Reading side-chain changes in a minibinder for a bacterial recombinase

The target is a bacterial resolvase/invertase-type recombinase catalytic domain-containing protein.

Target sequence: MLVGYSRTALVQPEEDGDLEFEALKNYGCHEENIYQEQTASSDERYQLHMALNCLRKDDKFIVNKLSSLGYQPEDFEKVFQHIEKKSSYLVILDIAGQELDSSNKHGQSMLVSLKAMAGINFEFLREKKLEEIRLKRDKLA

Starting binder sequence: MDERERESERKIARAFAQERFEEVRERIGEIIERRRIDRERAERLYDRLADRYEEFFLEQAEENKFSPKDLELLLELLLENVIFGLFLLLEL

In silico complex, binder last:
Amino acid sequence: MLVGYSRTALVQPEEDGDLEFEALKNYGCHEENIYQEQTASSDERYQLHMALNCLRKDDKFIVNKLSSLGYQPEDFEKVFQHIEKKSSYLVILDIAGQELDSSNKHGQSMLVSLKAMAGINFEFLREKKLEEIRLKRDKLA
Amino acid sequence: MDERERESERKIARAFAQERFEEVRERIGEIIERRRIDRERAERLYDRLADRYEEFFLEQAEENKFSPKDLELLLELLLENVIFGLFLLLEL
């Protein structure tokens, strides 16, 4: 089964959502299996959760672009964990002008690299927080 | 032989990645000026991030699991993610 998900920011024009919805249909998603929402970045994403929960083994979760999964790396990782838990696949219709489909070896290899990439920024954030703690300790000494 | 060829390909991949990260560095410089961010701090953070991302890119290239086209795609994704990472570290 093909489960489509589309999310646009509140400041985006309605046309962006219509274009994403049409792209999901053109890929092969039935309209009743397209979950669509328009939210602020801080808002809870109810349609995302509903779409992920309806996934079954060998289903494909289809999004238009990487940012549809979230803006924070931990949001990205949560979505990957749900897809893995359901033994399903991720398809990104447009990632740097190309389609990524994790159901094949090529797409799976890229997805593994993208997951590893997502952790790099947190390596630096962790180092920054540890340095802040060290500086506070030195100031008090 | 094969070792010399691999070494030449690694040099080409490194040079290509470094050129792309330098292009992004220049674009970030414009944002730094407009946002009145401490330039020295931002460039130092960027250079550290870019070095780490270049290392990651070269590791992926050495595993020989990607076509040249896929390595270009991966590099584009890394370039976008390094920008996000810099803004995250600068709290923008």
């Amino acid at each position: 089964m093909l489960v489509g998900y589309s999310r646009t920011a509140l400041v985006q024009p309605e046309e962006d959502g219509d274009l994403e919805f049409e792209a999901l249909k053109n890929y092969g998603c039935h309209e009743e299996n397209i979950y669509q929402e328009q939210t602020a970045s801080s808002d809870e994403r109810y349609q995302l959760h509903m779409a992920l929960n309806c996934l079954r083994k060998d289903d494909k979760f289809i999004v238009n672009k990487l940012s549809s999964l979230g803006y924070q790396p931990e949001d990205f990782e949560k979505v990957f964990q749900h897809i893995e838990k359901k033994s399903s696949y991720l398809v990104i219709l447009d990632i740097a002008g190309q389609e990524l489909d994790s159901s094949n070896k090529h797409g799976q290899s890229m997805l593994v690299s993208l997951k590893a990439m997502a952790g790099i920024n947190f390596e630096f954030l962790r180092e920054k927080k540890l340095e802040e703690i060290r500086l506070k300790r030195d100031k008090l000494a | 032989m094969d070792e010399r060829e691999r070494e030449s390909e690694r040099k080409i991949a490194r040079a290509f990645a470094q050129e792309r990260f330098e292009e992004v560095r220049e674009r970030i410089g414009e944002i730094i000026e407009r946002r009145r961010i401490d330039r020295e701090r931002a460039e130092r953070l960027y250079d550290r991030l870019a070095d780490r991302y270049e290392e990651f890119f070269l590791e992926q290239a050495e595993e020989n699991k990607f076509s040249p086209k896929d390595l270009e795609l991966l590099l584009e994704l890394l370039l976008e993610n390094v920008i996000f990472g810099l803004f995250l570290l600068l709290e923008l």

Every structure and every change in binding described here is a computational prediction, not a laboratory observation.

What effect does R52F/L74I have on the binder's affinity for the target?

Result: Predicted affinity falls sharply, and no reliable complex emerges. In the starting binder, Arg52 on helix 2 lies against the target's Ile120 and Phe124 and forms a salt bridge with its Glu123, which phenylalanine cannot do. Leu74 on helix 3 touches target Met110, and isoleucine branches closer to the backbone. Either change could be responsible.

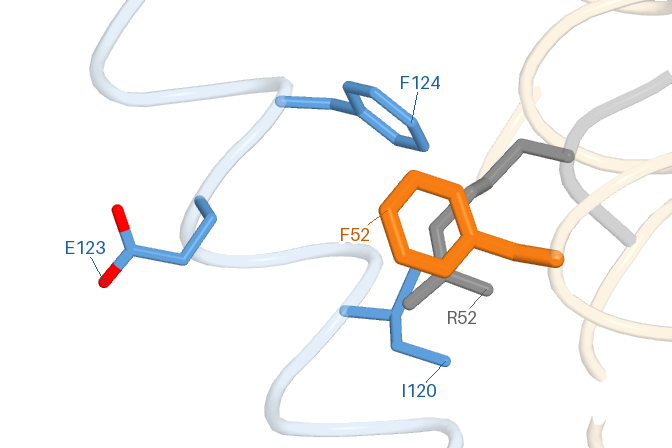
R52F beside target Ile120, Glu123 and Phe124, with the old side chain gray, the new one orange and target residues blue. In every panel, a dashed line is a polar contact in that particular model; the text counts only contacts that most of the models share.

Hypothetically, would N64F/E76S make the binder better or worse?

Result: Neither, by prediction, so the starting design remains the running best. The binder's Asn64 has no lasting contact, whereas Phe64 reaches target Ser109 and Val112. Serine at binder position 76 gives up a faint touch on target Ala96. An added contact need not bring a gain.

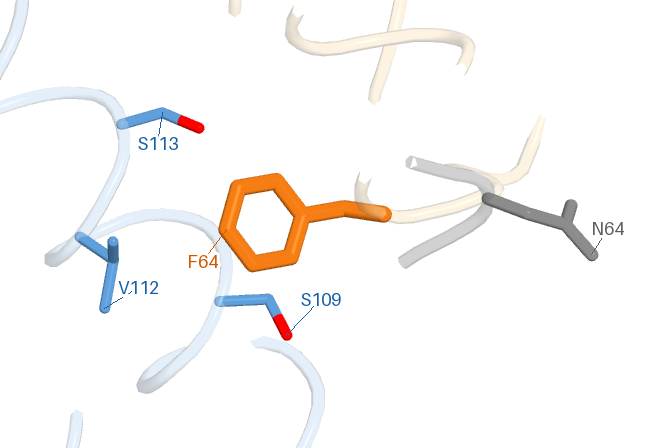
N64F near target Ser109, Val112 and Ser113, with the old binder laid onto the new pose.

Does R48T/N81A affect how the binder binds?

Result: It seems to: modelled binding weakens greatly, with no trustworthy pose. The binder's Arg48 rests on target Phe124 and pairs with Glu127, while its Asn81 lies against target Met117. Both replacements are shorter, and threonine is uncharged, so lost reach and lost charge pairing are plausible causes.

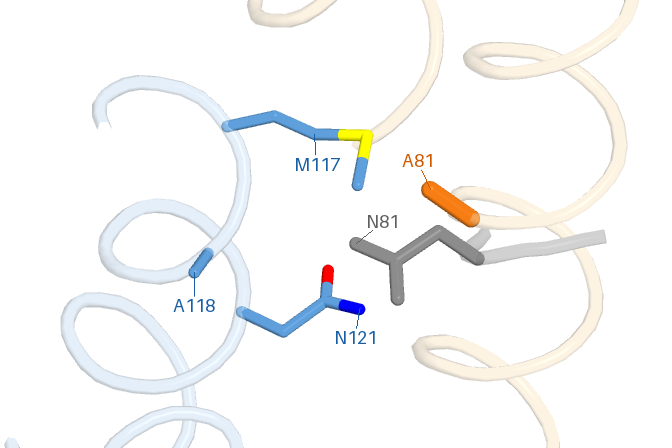
N81A beside target Met117, Ala118 and Asn121.

Would dropping F56Y/L89F from the panel mean missing a better binder?

Result: No, predicted binding declines steeply and the pose becomes uncertain. The binder's Phe56 sits against target Ser113, Ala116, Met117 and Ile120, a mostly nonpolar patch that may not accommodate a hydroxyl. Its Leu89 fits against target Phe124, Leu125 and Lys128, where a ring may be too bulky.

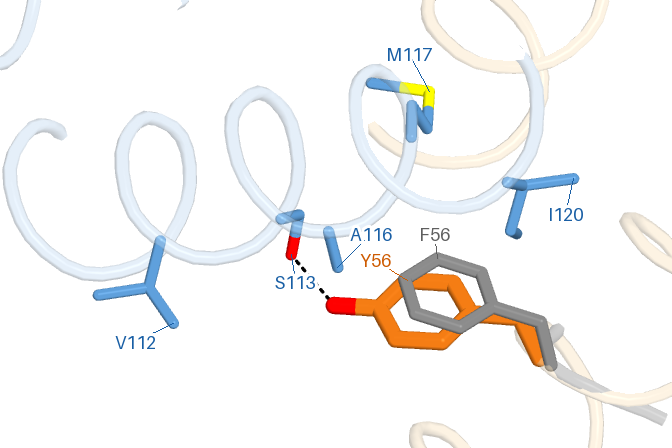
F56Y among target Val112, Ser113, Ala116, Met117 and Ile120.

Is the N81F/E91N variant a stronger binder than the running best?

Result: Yes, it is predicted to be far stronger and becomes the running best. Phe81 on the binder's helix 3 keeps asparagine's contact with target Met117 and the backbone hydrogen bond to Asn121, and also reaches Leu66, Phe76, Leu114 and Ala118. Near the binder's end, Asn91 replaces a salt bridge to target Lys128 with a hydrogen bond and removes a negative charge close to target Glu132. Filling a hydrophobic pocket is an attractive explanation, but relief of repulsion may contribute.

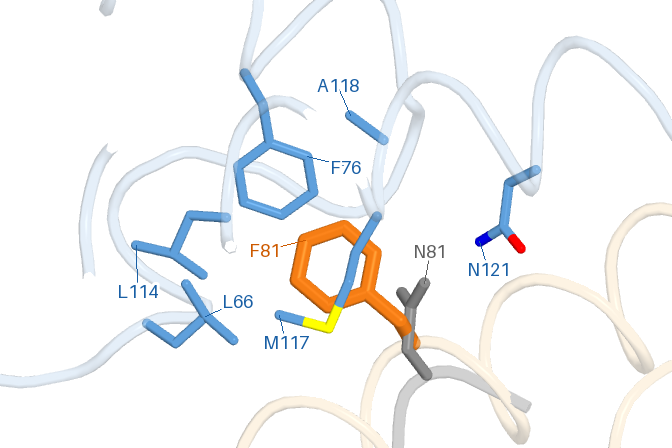
N81F among target Leu66, Phe76, Leu114, Met117, Ala118 and Asn121.

How would E80L/L89F change the binder's engagement with the target?

Result: It greatly weakens computed engagement, leaving no dependable pose. The binder's Glu80 now touches target Leu66, seemingly a reasonable neighbor for leucine. L89F, however, appears in a second large loss, which suggests without proving that the space by target Phe124 and Leu125 suits leucine better than a rigid ring.

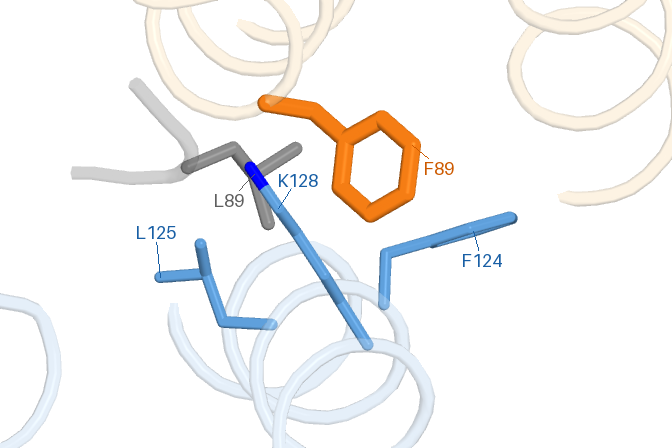
L89F beside target Phe124, Leu125 and Lys128.

What does R52L/F66W do to affinity?

Result: Predicted affinity drops heavily, and the binder cannot be placed with confidence. Leucine at binder position 52 cannot pair with target Glu123 as arginine does. Phe66, in the loop between the binder's helices 2 and 3, rests on target Ser109 and Met110, where the larger tryptophan might not fit.

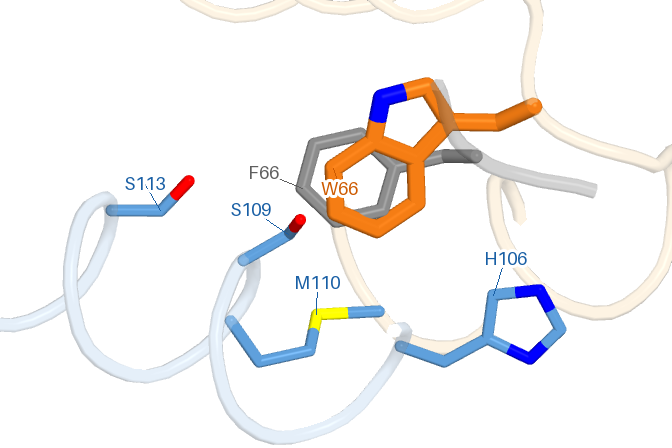
F66W near target His106, Ser109, Met110 and Ser113.

Would R52K/F56L leave the binder better or worse at binding?

Result: Much worse in the model, with no credible complex. Lysine keeps the charge at binder position 52 but lacks the flat guanidinium group that may help arginine lie against target Ile120 and Phe124. Leucine at binder position 56 stays hydrophobic but offers less surface. Two conservative changes can together be costly.

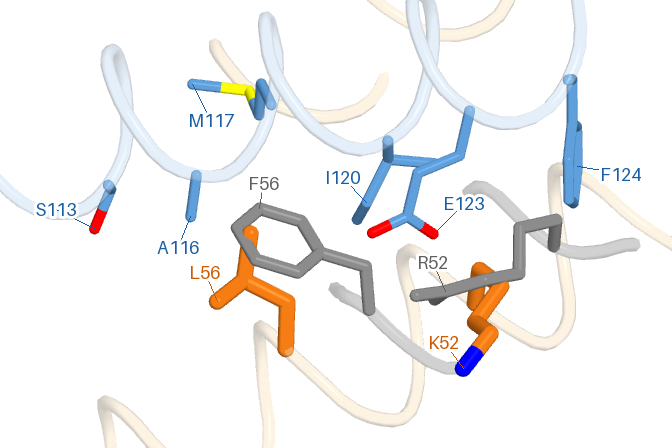
R52K/F56L beside target Ser113, Ala116, Met117, Ile120, Glu123 and Phe124.

Can you tell whether Y53Q/L73M affects binding?

Result: It appears to: predicted binding is far weaker, and the pose is unresolved. The binder's Tyr53 lies against target Met117 and Ile120 while hydrogen bonding to Asn121 and the Met117 backbone. Glutamine can form hydrogen bonds but has no ring to pack. Methionine looks a milder substitute for binder Leu73, which touches target Ile95, Gln98 and Met110.

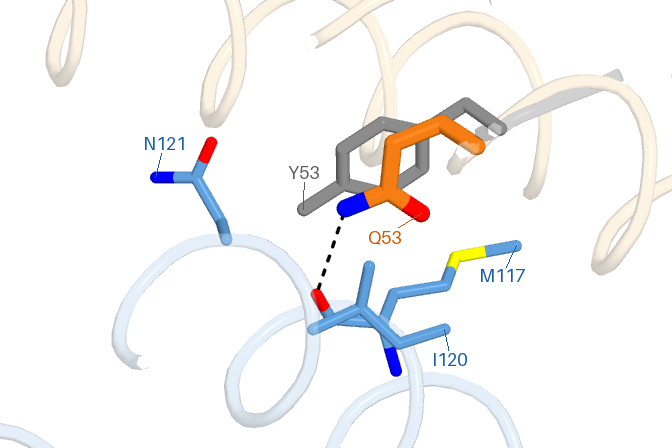
Y53Q beside target Met117, Ile120 and Asn121.

If Q60H/D70E were left off the panel, would a better binder be missed?

Result: Yes, it is predicted to bind better and becomes the running best. The binder's His60 packs against target Ser113, where glutamine made a hydrogen bond. Its Glu70 keeps aspartate's hydrogen bond to target His106 and also lies against that residue, perhaps thanks to its extra methylene. The gain belongs to the pair.

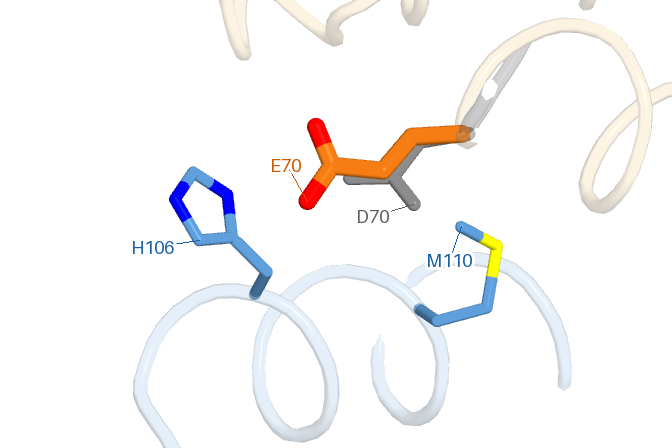
D70E near target His106 and Met110.

Does the L78Y/F81Q variant bind more strongly than the running best?

Result: No, it is modelled as far weaker, without a convincing pose. Glutamine at binder position 81 puts a polar amide where the ring filled the hydrophobic pocket around target Leu66, Phe76 and Leu114. Tyrosine at binder position 78 may also crowd target Met117, which Leu78 touches.

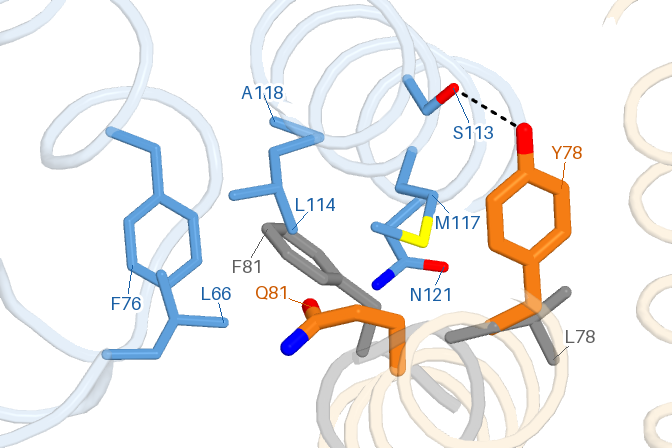
L78Y/F81Q among target Leu66, Phe76, Ser113, Leu114, Met117, Ala118 and Asn121.

How would Y53Q/L89E alter engagement with the target?

Result: Predicted engagement weakens drastically, and no reliable arrangement is found. The binder again loses the Tyr53 ring from target Met117 and Ile120. Its Glu89 could in principle pair with target Lys128, but would bring a charge against Phe124 and Leu125. Both changes plausibly sacrifice nonpolar packing.

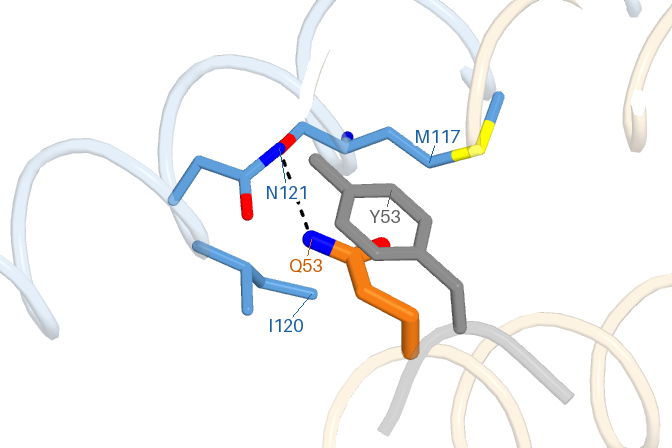
Y53Q next to target Met117, Ile120 and Asn121.

What is the effect of E70M/L74I on affinity?

Result: Computed affinity decreases greatly, although a pose remains. The binder's Met70 loses the hydrogen bond to target His106 and leans on Met110 instead. Its Ile74 leaves target Met110 and only grazes Ser113 and Met117. Binder Phe66 and Leu77 also lose Met110, and Leu73 loses target Ile95, suggesting that this whole end of the interface is disturbed.

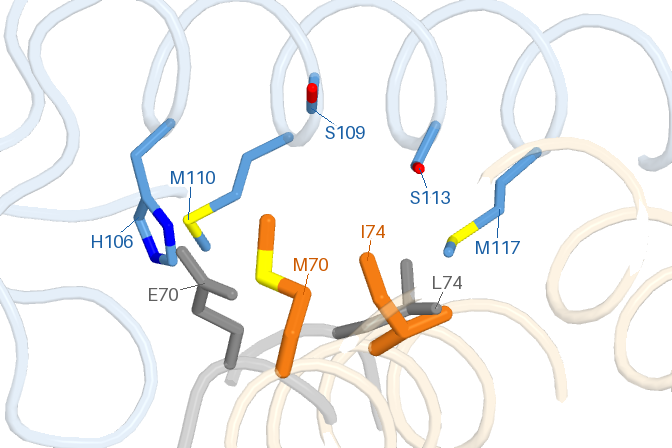
E70M/L74I near target His106, Ser109, Met110, Ser113 and Met117.

Suppose the binder carried L49Y/R52D: would it be better or worse?

Result: Far worse by prediction, with no secure pose. The binder's Leu49 and Arg52 both lie against target Phe124. Tyrosine adds bulk there, while aspartate is short and brings a negative charge toward target Glu123. Every variant replacing Arg52 has fared badly, though always with a second change.

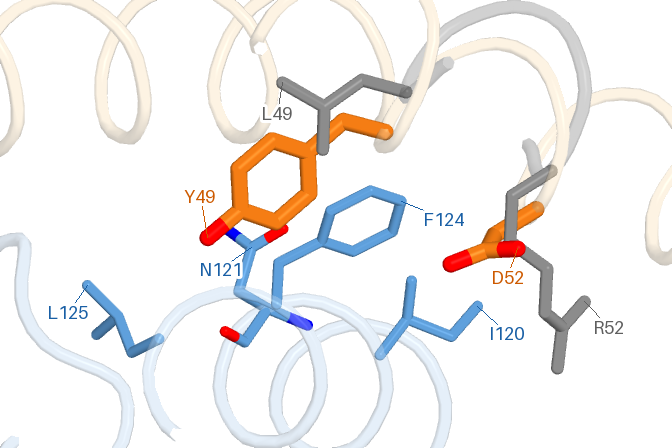
L49Y/R52D near target Ile120, Asn121, Phe124 and Leu125, with the variant laid onto the earlier design's pose.

Does F56V/N91D make a difference to binding?

Result: It seems to: predicted binding weakens markedly. The binder's Val56 holds only target Ile120, giving up Ser113, Ala116 and Met117, and its Phe84 loses target Leu66, Ser67 and Phe76. Binder Asp91 restores a salt bridge to target Lys128, but the variant still suffers. Valine may be too short, or an acid at 91 may be unwelcome.

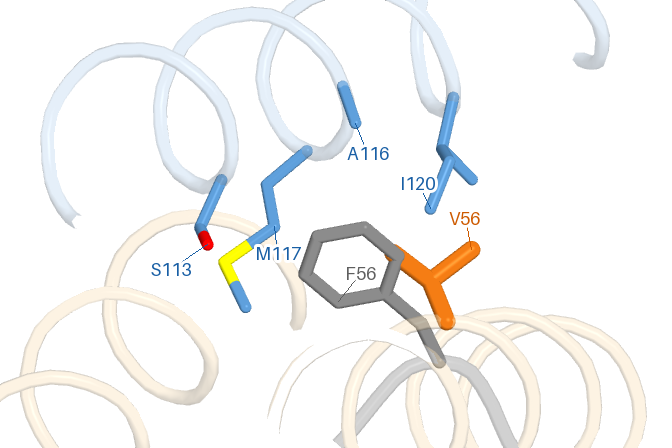
F56V beside target Ser113, Ala116, Met117 and Ile120.

Would setting F56L/E80Q aside mean passing over a better binder?

Result: Yes, modelled binding improves, and this becomes the running best. The binder's Leu56 lets go of target Ser113 but keeps Ala116, Met117 and Ile120. Its Gln80 touches target Leu66 as glutamate did, without placing a charge beside that nonpolar residue. Binder Asn64 and Leu77 also gain contact with target Ser109 and Met117, respectively. That F56L is tolerated here casts suspicion on R52K in their earlier pairing, although the surrounding binder has changed since.

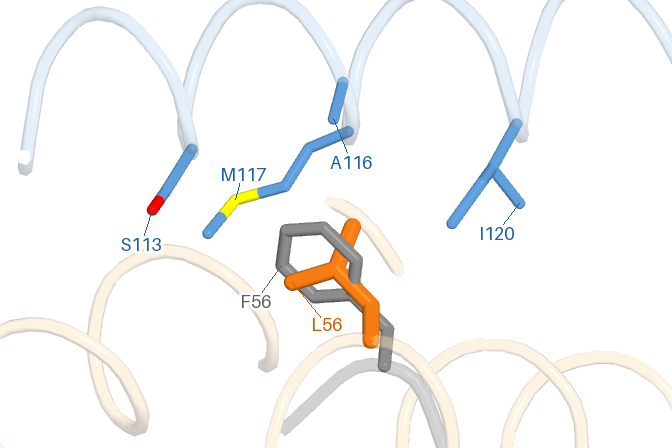
F56L against target Ser113, Ala116, Met117 and Ile120.

Is E5A/N64F a stronger binder than the running best?

Result: No, the two are predicted to be about equivalent, and the running best stands. Position 5, on the binder's helix 1, makes no lasting target contact with either residue. Binder Phe64 trades asparagine's hydrogen bond to target Ser109 for packing against Ser109 and Val112, apparently an even exchange.

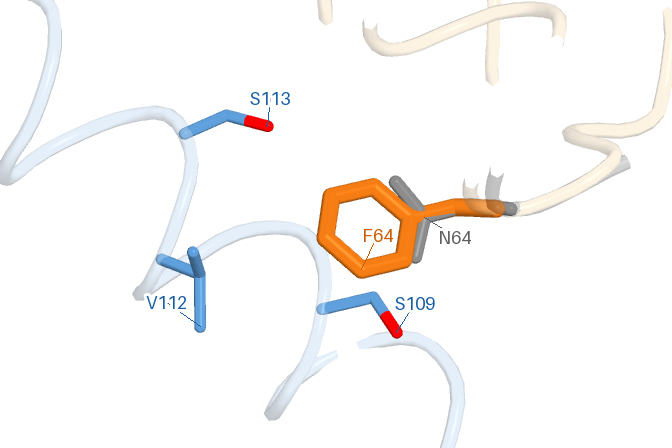
N64F near target Ser109, Val112 and Ser113.

How would N64F/L73M change engagement?

Result: Computed engagement is essentially unchanged, so neither change is kept. The binder's Phe64 behaves as before, and its flexible Met73 keeps target Ile95, Gln98 and Met110 while reaching Leu100. Since methionine is tolerated here, Y53Q is the likelier cause of the loss with Y53Q/L73M.

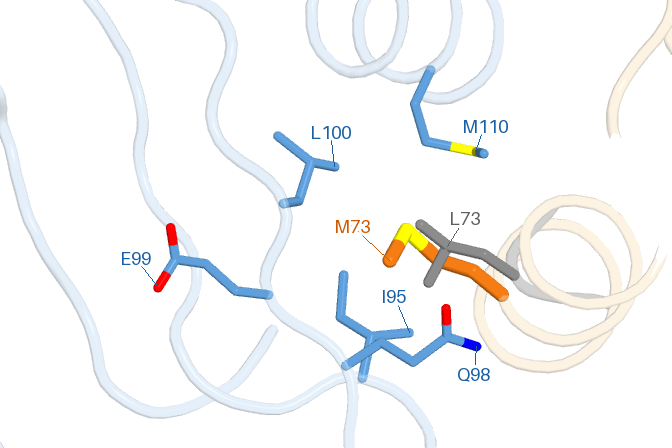
L73M among target Ile95, Gln98, Glu99, Leu100 and Met110.

What effect does L73M/L78A have on affinity?

Result: There is no discernible effect on predicted affinity, and the running best stays. The binder's Met73 extends along the target loop to Glu99 and Leu100. Its Ala78 still touches target Met117, which binder Leu74 now reaches and Leu77 leaves, while Asn64 loses target Ser109. Position 78 seems not to need leucine's full bulk.

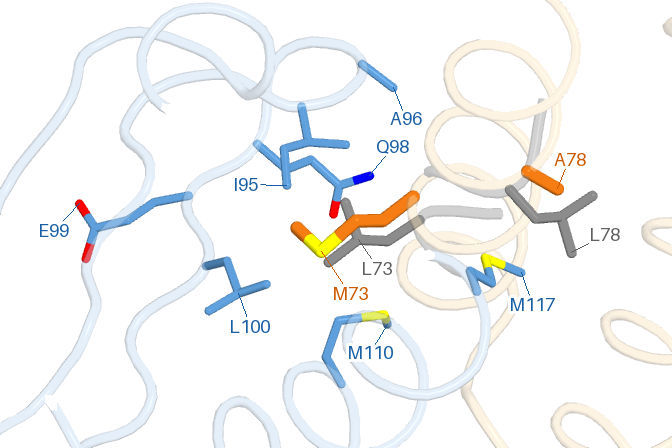
L73M/L78A near target Ile95, Ala96, Gln98, Glu99, Leu100, Met110 and Met117.

The best design overall carries F56L/Q60H/D70E/E80Q/N81F/E91N. It is predicted to bind far better than the starting binder, with a confidently modelled interface.

Final binder sequence: MDERERESERKIARAFAQERFEEVRERIGEIIERRRIDRERAERLYDRLADRYEELFLEHAEENKFSPKELELLLELLLQFVIFGLFLLLNL

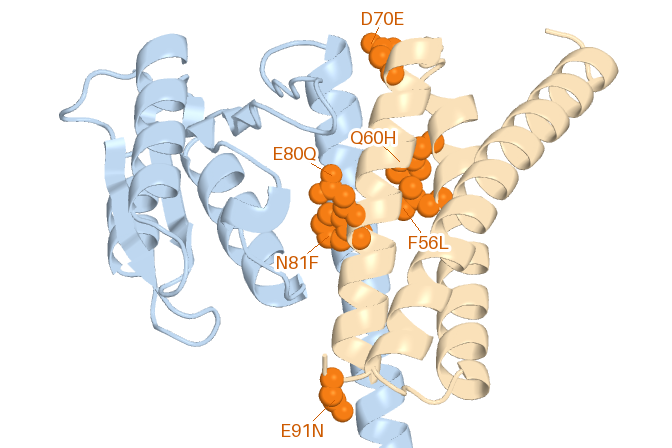
The whole final complex, with the target pale blue, the binder pale orange and side chains that differ from the start as orange spheres.

The predictions favor a binder whose helices 2 and 3 cover the target's largely hydrophobic stretch from Met110 to Leu125. At the center, they favor phenylalanine at binder position 81, in the pocket by target Leu66, Phe76 and Leu114. Tyrosine at 53 combines packing with hydrogen bonds, and leucine or phenylalanine at 56 covers target Ala116, Met117 and Ile120. Around target Phe124, the favored binder keeps arginines at 48 and 52 and leucines at 49 and 89. Around target Met110, it keeps Phe66 and Leu74, along with the untested Leu77.

At the edges, the predictions favor histidine at binder position 60, glutamate at 70 facing target His106, and neutral amides at 80 and 91. Binder position 64 accepts asparagine or phenylalanine, 73 leucine or methionine, and 78 leucine or alanine, with no clear predicted gain from switching.

They argue against replacing the binder's Arg52, putting glutamine at 53 or 81, using valine or tyrosine at 56 or isoleucine at 74, and adding a ring or a charge at 89. Because every variant pairs two changes, these preferences are inferences, firmest where the same position gives the same outcome with different partners.